The binder covers a patch of a SnoaL-like domain-containing protein from Euzebya, made of one face of a helix, the loop before it and a loop near the end of the chain. It is a 72-residue minibinder that meets this surface with strands and loops. Nobody has made or assayed these designs, so every structure and outcome here is computed.

Target sequence: MTDLAAIREVEQVFVTYFDRVDAKDPEGAAAVFAEDARIDIMTGRVVEGRDAYARTLAAVLGQYGRTSHHVSNFQVTVDGDRAELMAYVDAVHRMKSDGRIWQLWARIVDVLERRDGEWTVVEHTLHGVDSEPPWDAIPDDWYPGHPDRPFADTAS

Starting binder: GYEVIVLGPGKVDDDSLKDDDKTLTFKITDKDGDEYEVEVDNVKTKKPRFLTGKATKDGEEVFTIDVLVIKK

Here is the predicted structure of the unmutated complex.
């Protein structure tokens, strides 16, 4: 029972996070992260800290019109005040630049800590699985770090 | 113009941004209030780009810094 409640609480962090992303609320989305969090959103560069991530997320989201992120297939391990999570993300983006749809299939790998009674994300890594259009065929202005950032490190 | 976002705790002085052909320079202030001049090469693009800048203080390179650069 206790483990299930903790697992559900950890899952809710990401449900909340992606809801705030789709609401165009980068400050609110970033609030699930620890002040000292380390974050890589499929770029290979680490964003250090919640405040820097809020600004980074605002800039990235500014490239999109509407988005829809579905998180699922949660795999959660809880050990006291530490949790590890892997989940799948299915993300659809309407691009502002040309009105086309970018579909991203990805996985997230996260570490959380319970601090002051609340679960916060301390490590967040987004791994690309596939893209439609294929990654090497998307326009340069759709995502930072392309084209020098292939999905080569995603094992499957 | 350009928007520049530091991928860490430093803060960009938006009024200090200078765009010179292929180079972008700006000032950042760290959490202790120390200022650094940053120079980022190869910026001329309409696309968002992750780039690495060289931070200097008193004319000497002190560290490198990762930034996200977006053409507005």
């Amino acid at each position: 029972m206790t483990d299930l409640a903790a697992i559900r609480e950890v899952e809710q962090v990401f449900v909340t996070y992606f809801d705030r992303v789709d609401a165009k609320d980068p400050e609110g989305a970033a609030a699930v992260f620890a002040e000292d969090a380390r974050i890589d959103i499929m770029t290979g560069r680490v964003v250090e800290g919640r405040d820097a991530y809020a600004r980074t997320l605002a800039a990235v989201l500014g490239q999109y019109g509407r988005t829809s992120h579905h998180v699922s297939n949660f795999q959660v391990t809880v050990d006291g005040d530490r949790a590890e999570l892997m989940a799948y993300v299915d993300a659809v983006h309407r691009m502002k630049s040309d009105g086309r749809i970018w579909q991203l299939w990805a996985r997230i790998v996260d570490v959380l800590e319970r601090r002051d009674g609340e679960w916060t994300v301390v490590e967040h890594t987004l791994h690309g699985v596939d893209s439609e259009p294929p990654w090497d065929a998307i326009p340069d202005d759709w995502y930072p770090g392309h084209p020098d950032r292939p999905f080569a490190d995603t094992a499957s | 113009g350009y928007e520049v976002i530091v991928l860490g705790p430093g803060k960009v002085d938006d009024d200090s941004l200078k765009d010179d052909d292929k180079t972008l320079t700006f000032k950042i202030t760290d959490k202790d209030g120390d200022e650094y001049e940053v120079e980022v090469d190869n910026v001329k693009t309409k696309k968002p780009r992750f780039l690495t800048g060289k931070a200097t203080k008193d004319g000497e390179e002190v560290f490198t810094i990762d930034v996200l650069v977006i053409k507005k």

Mutations always belong to the binder. Each round alters the current lead, which stays in place unless a variant beats it.

What do L7D, G8S and T52D do? Loop residue L7 rests on target V47 and pairs backbones with target E48, G8 grazes the target nearby, and strand residue T52 hydrogen-bonds to target R45. The variant is predicted to bind more weakly and has no reliable placement. Putting a charge against a valine may be costly.

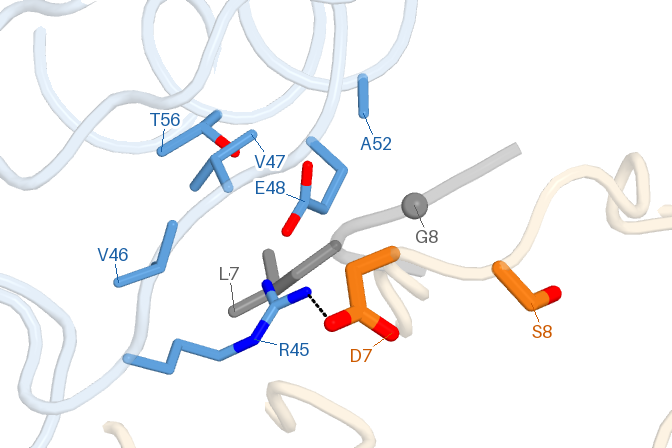
L7D and G8S near target V47, E48 and A52, with old side chains gray, new ones orange and target residues blue. Dashes in these pictures mark polar contacts in a single prediction; only those that persist from model to model count as bonds in the text.

How do P9S, K47R and F50H fare? In the loops, P9 brushes target E48 and K47 meets target D140 and D141, while strand residue F50 lies against target T43, R45 and P144. Predicted affinity is lower, and the pose is uncertain. Histidine may be too polar for that patch.

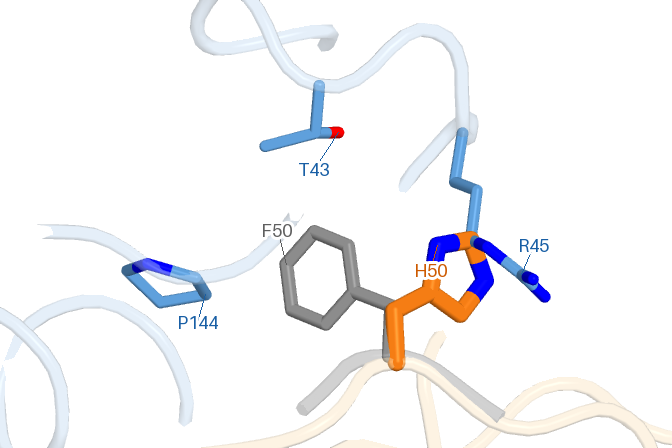
F50H, overlaid on the lead's pose, with target T43, R45 and P144.

What about L7I and P9Q, in the loop beside target V47 and E48? They are predicted to impair binding, leaving no dependable pose. Isoleucine branches nearer the backbone and glutamine loosens a proline's constraint, so either could disturb the loop.

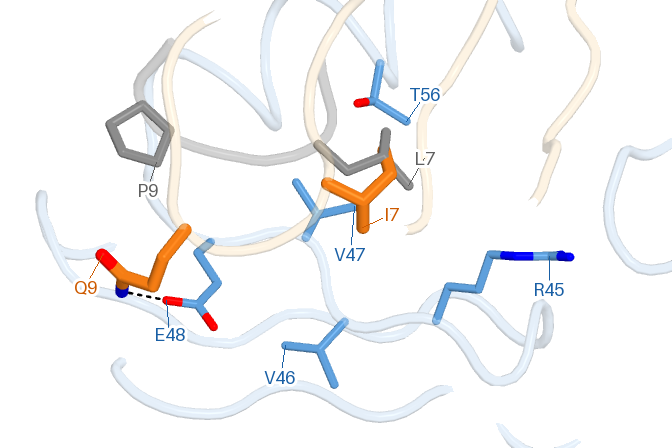
L7I and P9Q near target V46, V47 and E48.

What follows from L7K, F50L and L68M? L7 covers target V47, while F50 and its strand neighbor L68 both touch target P144. The modelled interface deteriorates. With the binder's position unclear, no contact explains the loss.

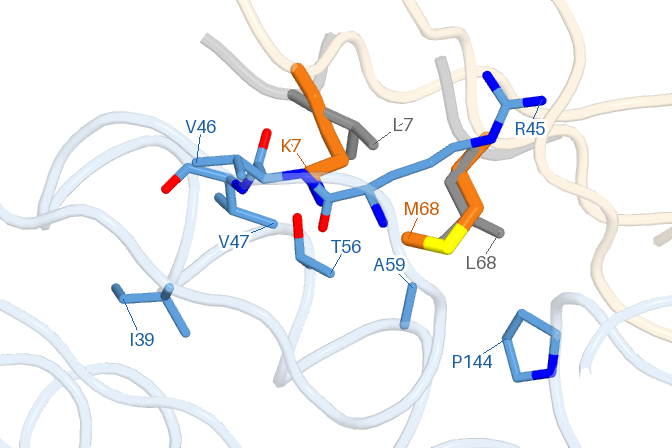
L7K and L68M, overlaid on the lead's pose, near target V47 and P144.

How does the complex respond to V6Y and F50K? Strand residue V6 skims target A52 and R55, and F50 leans on target T43, R45 and P144. The pair is predicted to destabilize the complex, and the pose is unresolved. Lysine beside the target's arginine could bring repulsion.

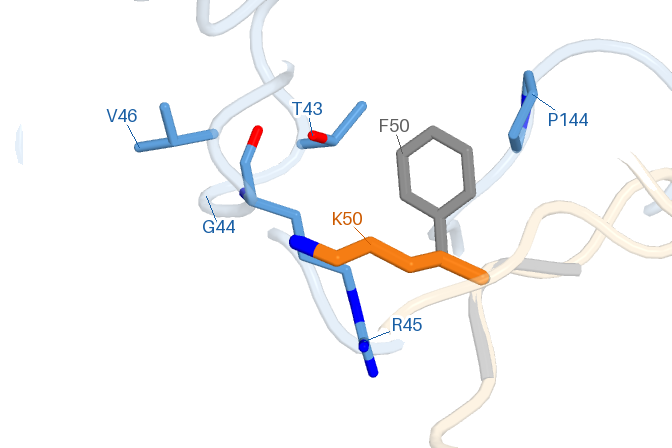
F50K, overlaid on the lead's pose, with target T43, R45 and P144.

What of two conservative mutations, L7I over target V47 and F50Y at the patch around target R45? Weaker binding is predicted, again without a trustworthy pose. Either the altered branching or the added hydroxyl could be responsible.

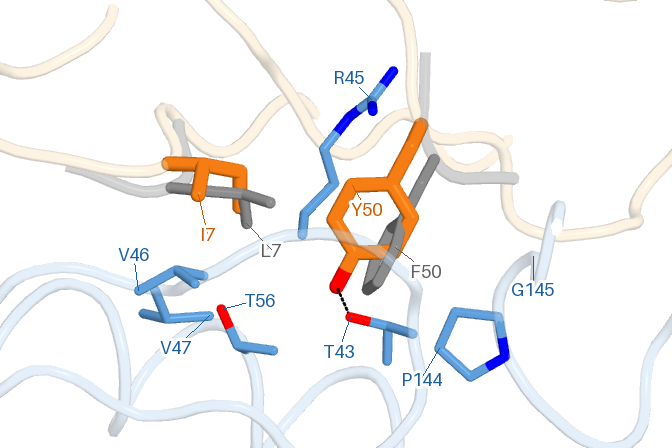
F50Y and L7I with target T43, R45, V47 and P144.

What happens with the loop mutations G10A and K47N? G10 grazes target R55, and K47 lies against target D140 and D141. Predicted affinity is much higher, and this becomes the current lead. A10 still only grazes the arginine, N47 lightly touches target Q63 and D140 through W142, and binder K46 now meets target D140. These modest changes hardly explain the gain, though alanine may stiffen its loop.

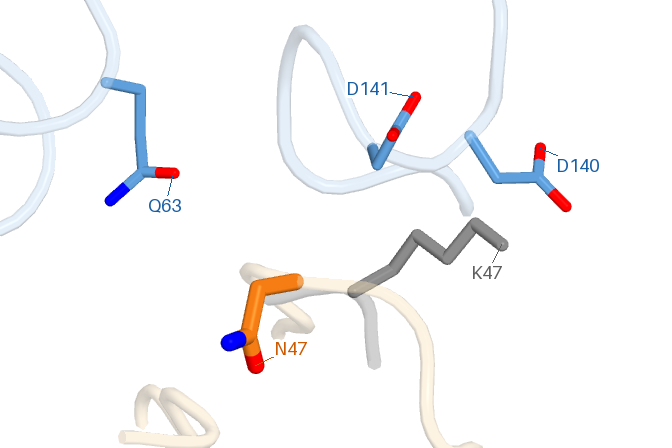
K47N with target Q63, D140 and D141.

Where do K11E, N47K and P48M take this design? Loop residue K11 sits near the like charge of target R55, N47 skims the target's aspartate loop, and strand residue P48 touches target Q63 and P144. The variant is predicted to bind more tightly and takes over as lead. M48 keeps proline's partners and reaches target A59 and V60. K47 rests on target D141, E11 has no lasting contact, and binder K46 leaves target D140. Extra nonpolar contact and relief of repulsion are both plausible causes.

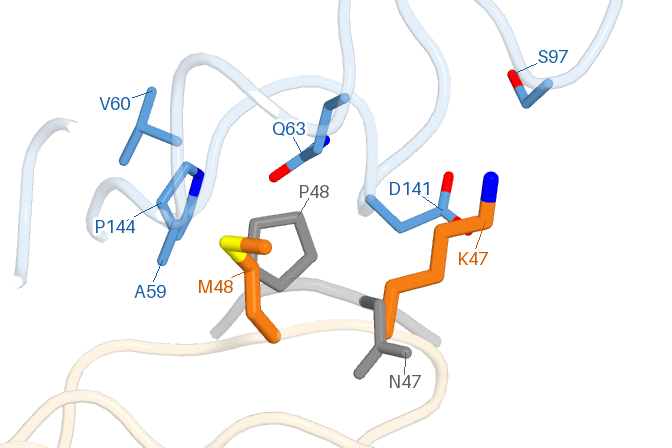
P48M and N47K with target A59, V60, Q63, D141 and P144.

What do P9F and D66N bring? P9 brushes target E48, and strand residue D66 forms a salt bridge with target R45. They are predicted to impair binding severely. The binder shifts: F9 lies against target E48 and G49, N66 stays beside the arginine but hydrogen-bonds to target V46's backbone, and binder L68 leaves target P144. Losing the charge pair probably contributes, as may the bulky ring.

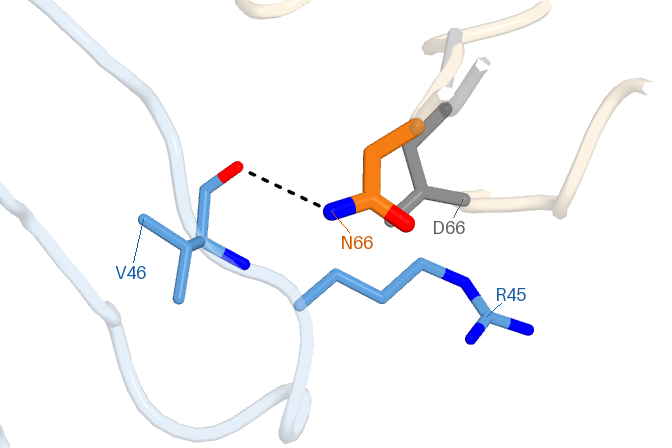
D66N with target R45 and V46.

How do I5M and L7M compare with the lead? Strand residue I5 leans on target R55, and L7 on target V47. Predicted affinity falls steeply, and no pose is convincing. Flexible methionines may hold this edge less firmly than branched side chains.

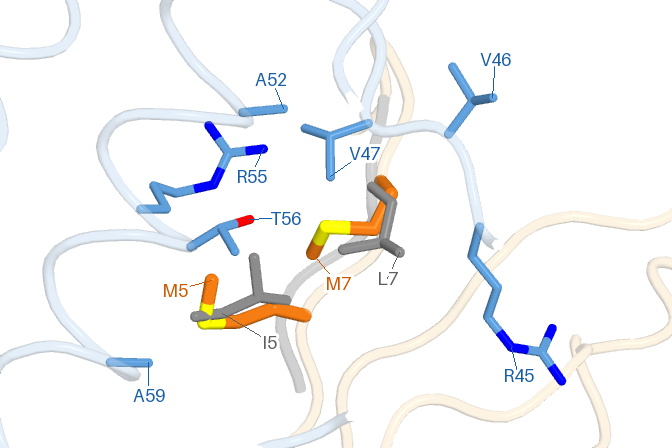
L7M and I5M near target V47, R55 and A59.

What comes of A10F and R49N? A10 grazes target R55, while strand residue R49 rests against target P147. The modelled interface deteriorates sharply. F10 adds no contact and N49 finds no steady partner. Binder K46 gains a salt bridge to target D148, but binder M48 loses target A59 and V60, and binder F50 loses target T56. Slipping off the helix may outweigh the new charge pair.

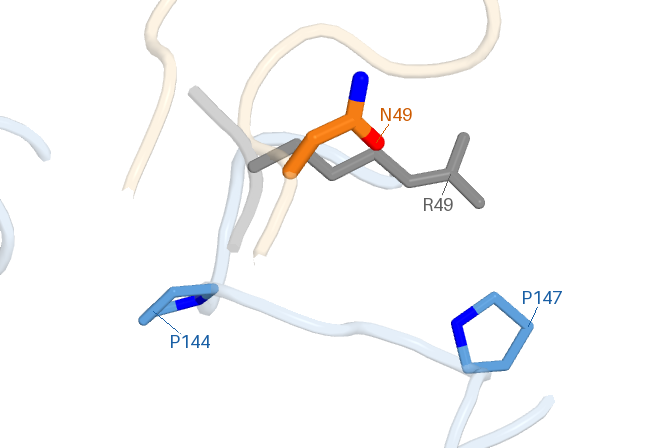
R49N with target P144 and P147.

What about the strand mutations M48L, F50A and L51M? M48 spans target A59, V60, Q63 and P144. F50 covers target T43, R45, T56, P144 and G145, pairing backbones with that proline, and L51 skims target R45. The trio is predicted to bind more weakly. L48 trades target A59 and V60 for D141 and Y143, while A50 and M51 make only glancing contact. Leucine may lack reach at 48, and alanine bulk at 50.

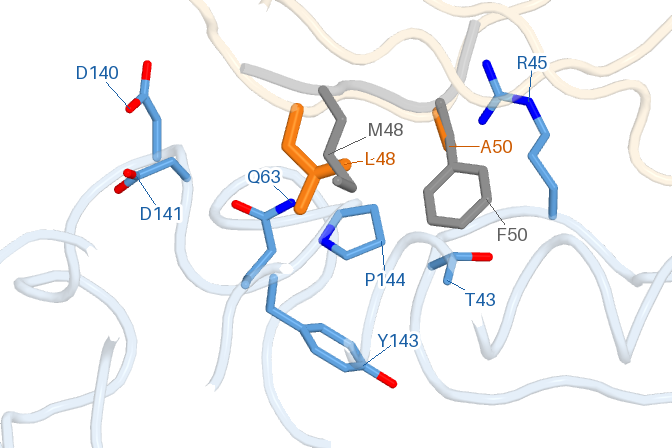
M48L and F50A with target T43, R45, Q63, D141 and P144.

What is the effect of K47M, R49L and T52K? K47 touches target D141, R49 touches target P147, and T52 hydrogen-bonds to target R45. They are predicted to destabilize the complex greatly. In a shifted pose, M47 nestles among target Q63, M95, S97, D141 and W142, and the binder gains hydrogen bonds to that aspartate. However, L49 and K52 make little contact, binder M48 loses target A59, and binder F50 loses target T43 and T56. Gains in one loop apparently cannot offset these losses.

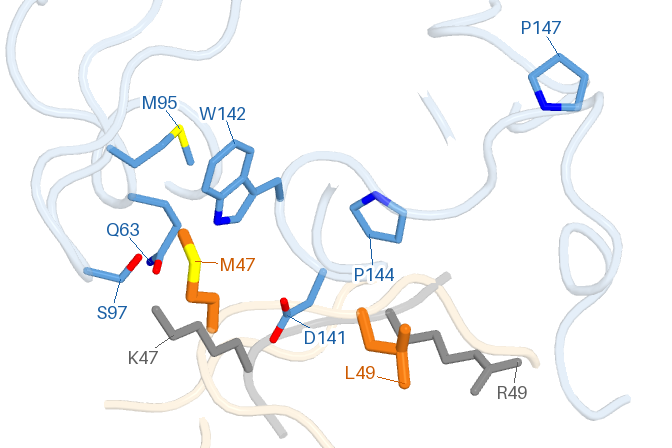
K47M and R49L with target M95, S97, D141, W142 and P144.

How do L7H and G8Y fare? L7 covers target V47 and pairs with target E48, and G8's backbone now hydrogen-bonds to target R55. Predicted affinity is far lower, with no credible placement. Two rings may crowd a loop that runs close to the target.

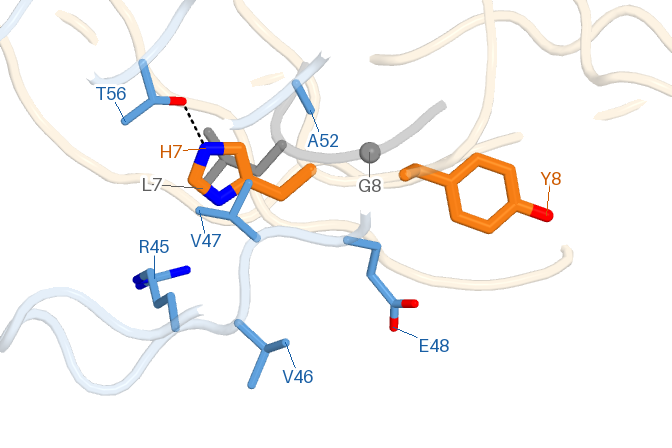
L7H and G8Y near target V47, E48 and A52.

What about the strand mutations I5V and I70Y, whose isoleucines meet target R55 and A59 respectively? Binding is predicted to weaken. Both new residues keep those partners, and binder A10 and K46 gain contacts, but binder M48 loses target V60 and binder F50 loses target T56. The size changes may alter how the sheet sits on the helix.

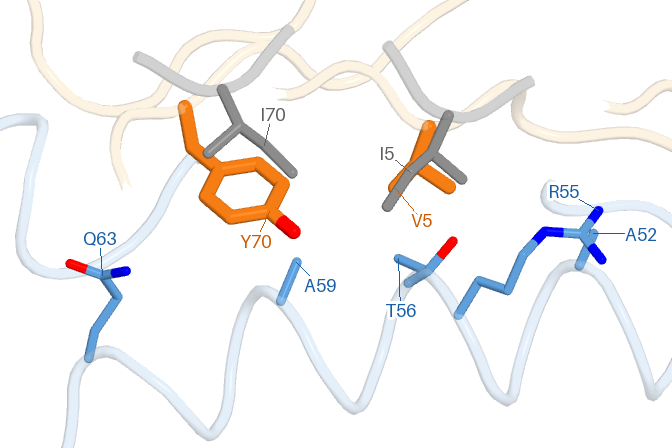
I5V and I70Y with target R55, T56 and A59.

What do G8I and K47P change? G8's backbone bonds to target R55, and K47 rests on target D141. The modelled interface gets worse. P47 keeps its partner, but I8 loses the hydrogen bond and binder M48 loses target V60. Glycine may allow a backbone shape that isoleucine resists.

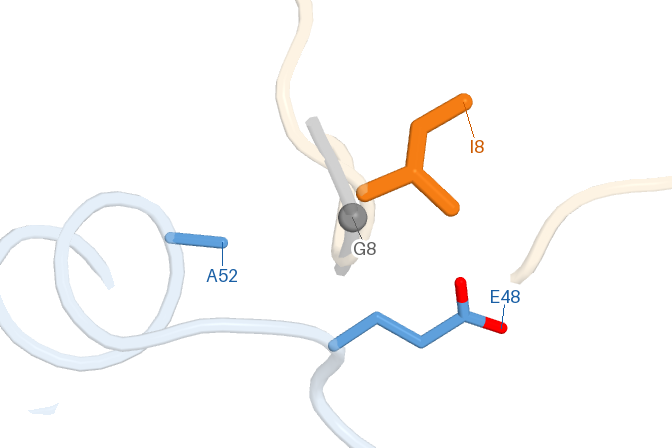
G8I with target E48 and A52.

How do K47N and F50L work together? K47 touches target D141, and F50 stretches from target T43, R45 and T56 to P144 and G145. They are predicted to improve binding, making this the current lead. N47 hydrogen-bonds to target S97 and D141, and binder T45 and K46 also bond to that aspartate. L50 keeps most of the ring's partners, though not target T56 or the backbone pairing. Target A59 passes from binder M48 to I5. The polar network is a likely help. F50L also appeared in a losing variant, so its effect may depend on accompanying mutations.

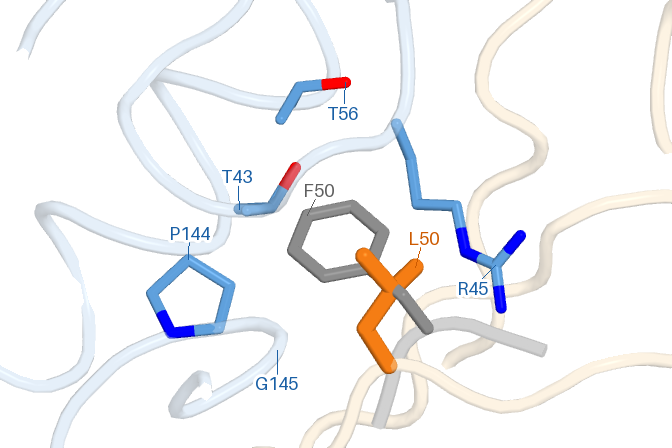
F50L with target T43, R45, T56, P144 and G145.

What follows from L7I, K46R and R49K? L7 holds target V47 and E48, while loop residue K46, through its backbone, and R49 both engage target D141. The variant is predicted to bind much more weakly. I7 still touches the valine but loses the backbone pairing, and K49 has no stable contact. R46 gains a salt bridge to target D141, yet the backbone bonds from binder G8, K46 and N47 disappear. Backbone fit seems to matter more than the added charge pair.

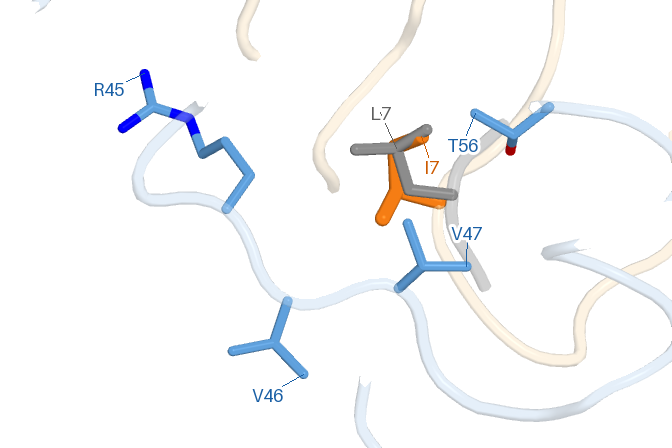
L7I with target R45, V46 and V47.

What happens with I5V, P9D and N47P? I5 spans target R55 and A59, P9 skims target E48 and R55, and N47 bonds to target S97 and D141. Predicted affinity drops. V5 loses the alanine, D9 only brushes the glutamate, and binder M48 leaves target Y64, although binder E11 gains a salt bridge to target R55. P47 touches target D140 and D141, but the hydrogen bonds from binder positions 45 to 47 vanish. Proline cannot donate such bonds, which probably contributes.

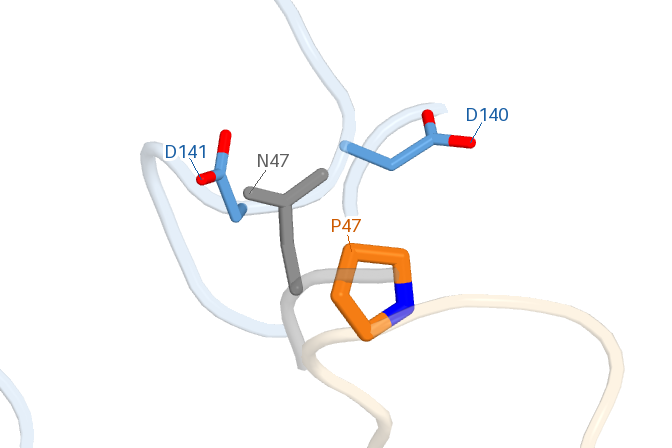
N47P with target D140 and D141, the lead overlaid on the variant's pose.

The best design overall carries G10A, K11E, K47N, P48M and F50L. It is predicted to bind far more tightly than the start, with a confidently modelled interface.

Final binder: GYEVIVLGPAEVDDDSLKDDDKTLTFKITDKDGDEYEVEVDNVKTKNMRLLTGKATKDGEEVFTIDVLVIKK

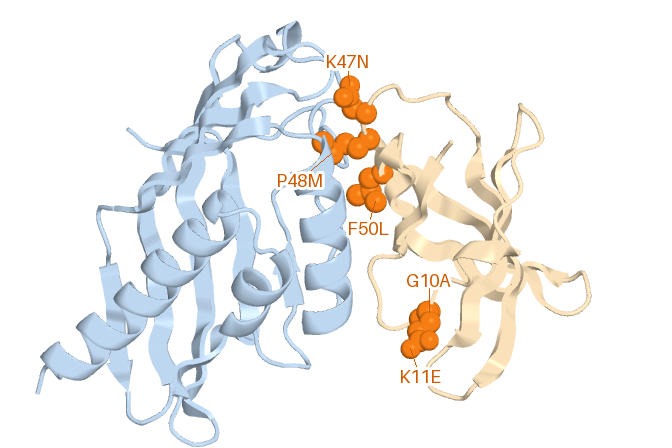
The final complex, with the target pale blue, the binder pale orange and side chains that differ from the start as orange spheres.

What does this target want? Every round combined mutations, so single preferences are inferences. The predictions favor nonpolar side chains across the patch: binder I5 and I70 on the target helix, a long methionine at 48 reaching target V60, Y64 and P144, and leucines at 50 and 68 around that proline. They favor leucine at 7, over target V47 and paired with target E48, and glycine at 8 bonding to target R55. Beside that arginine, they favor alanine at 10 and glutamate at 11.

At the polar sites, the predictions favor binder D66 opposite target R45, and N47 with its neighbors hydrogen-bonding to target D141, where binder R49 also rests. They disfavor replacing L7, even with isoleucine, along with bulk at 8, proline at 47, and tiny or polar residues at 50. New salt bridges do not appear to compensate for lost backbone bonds or a poorer fit against the helix.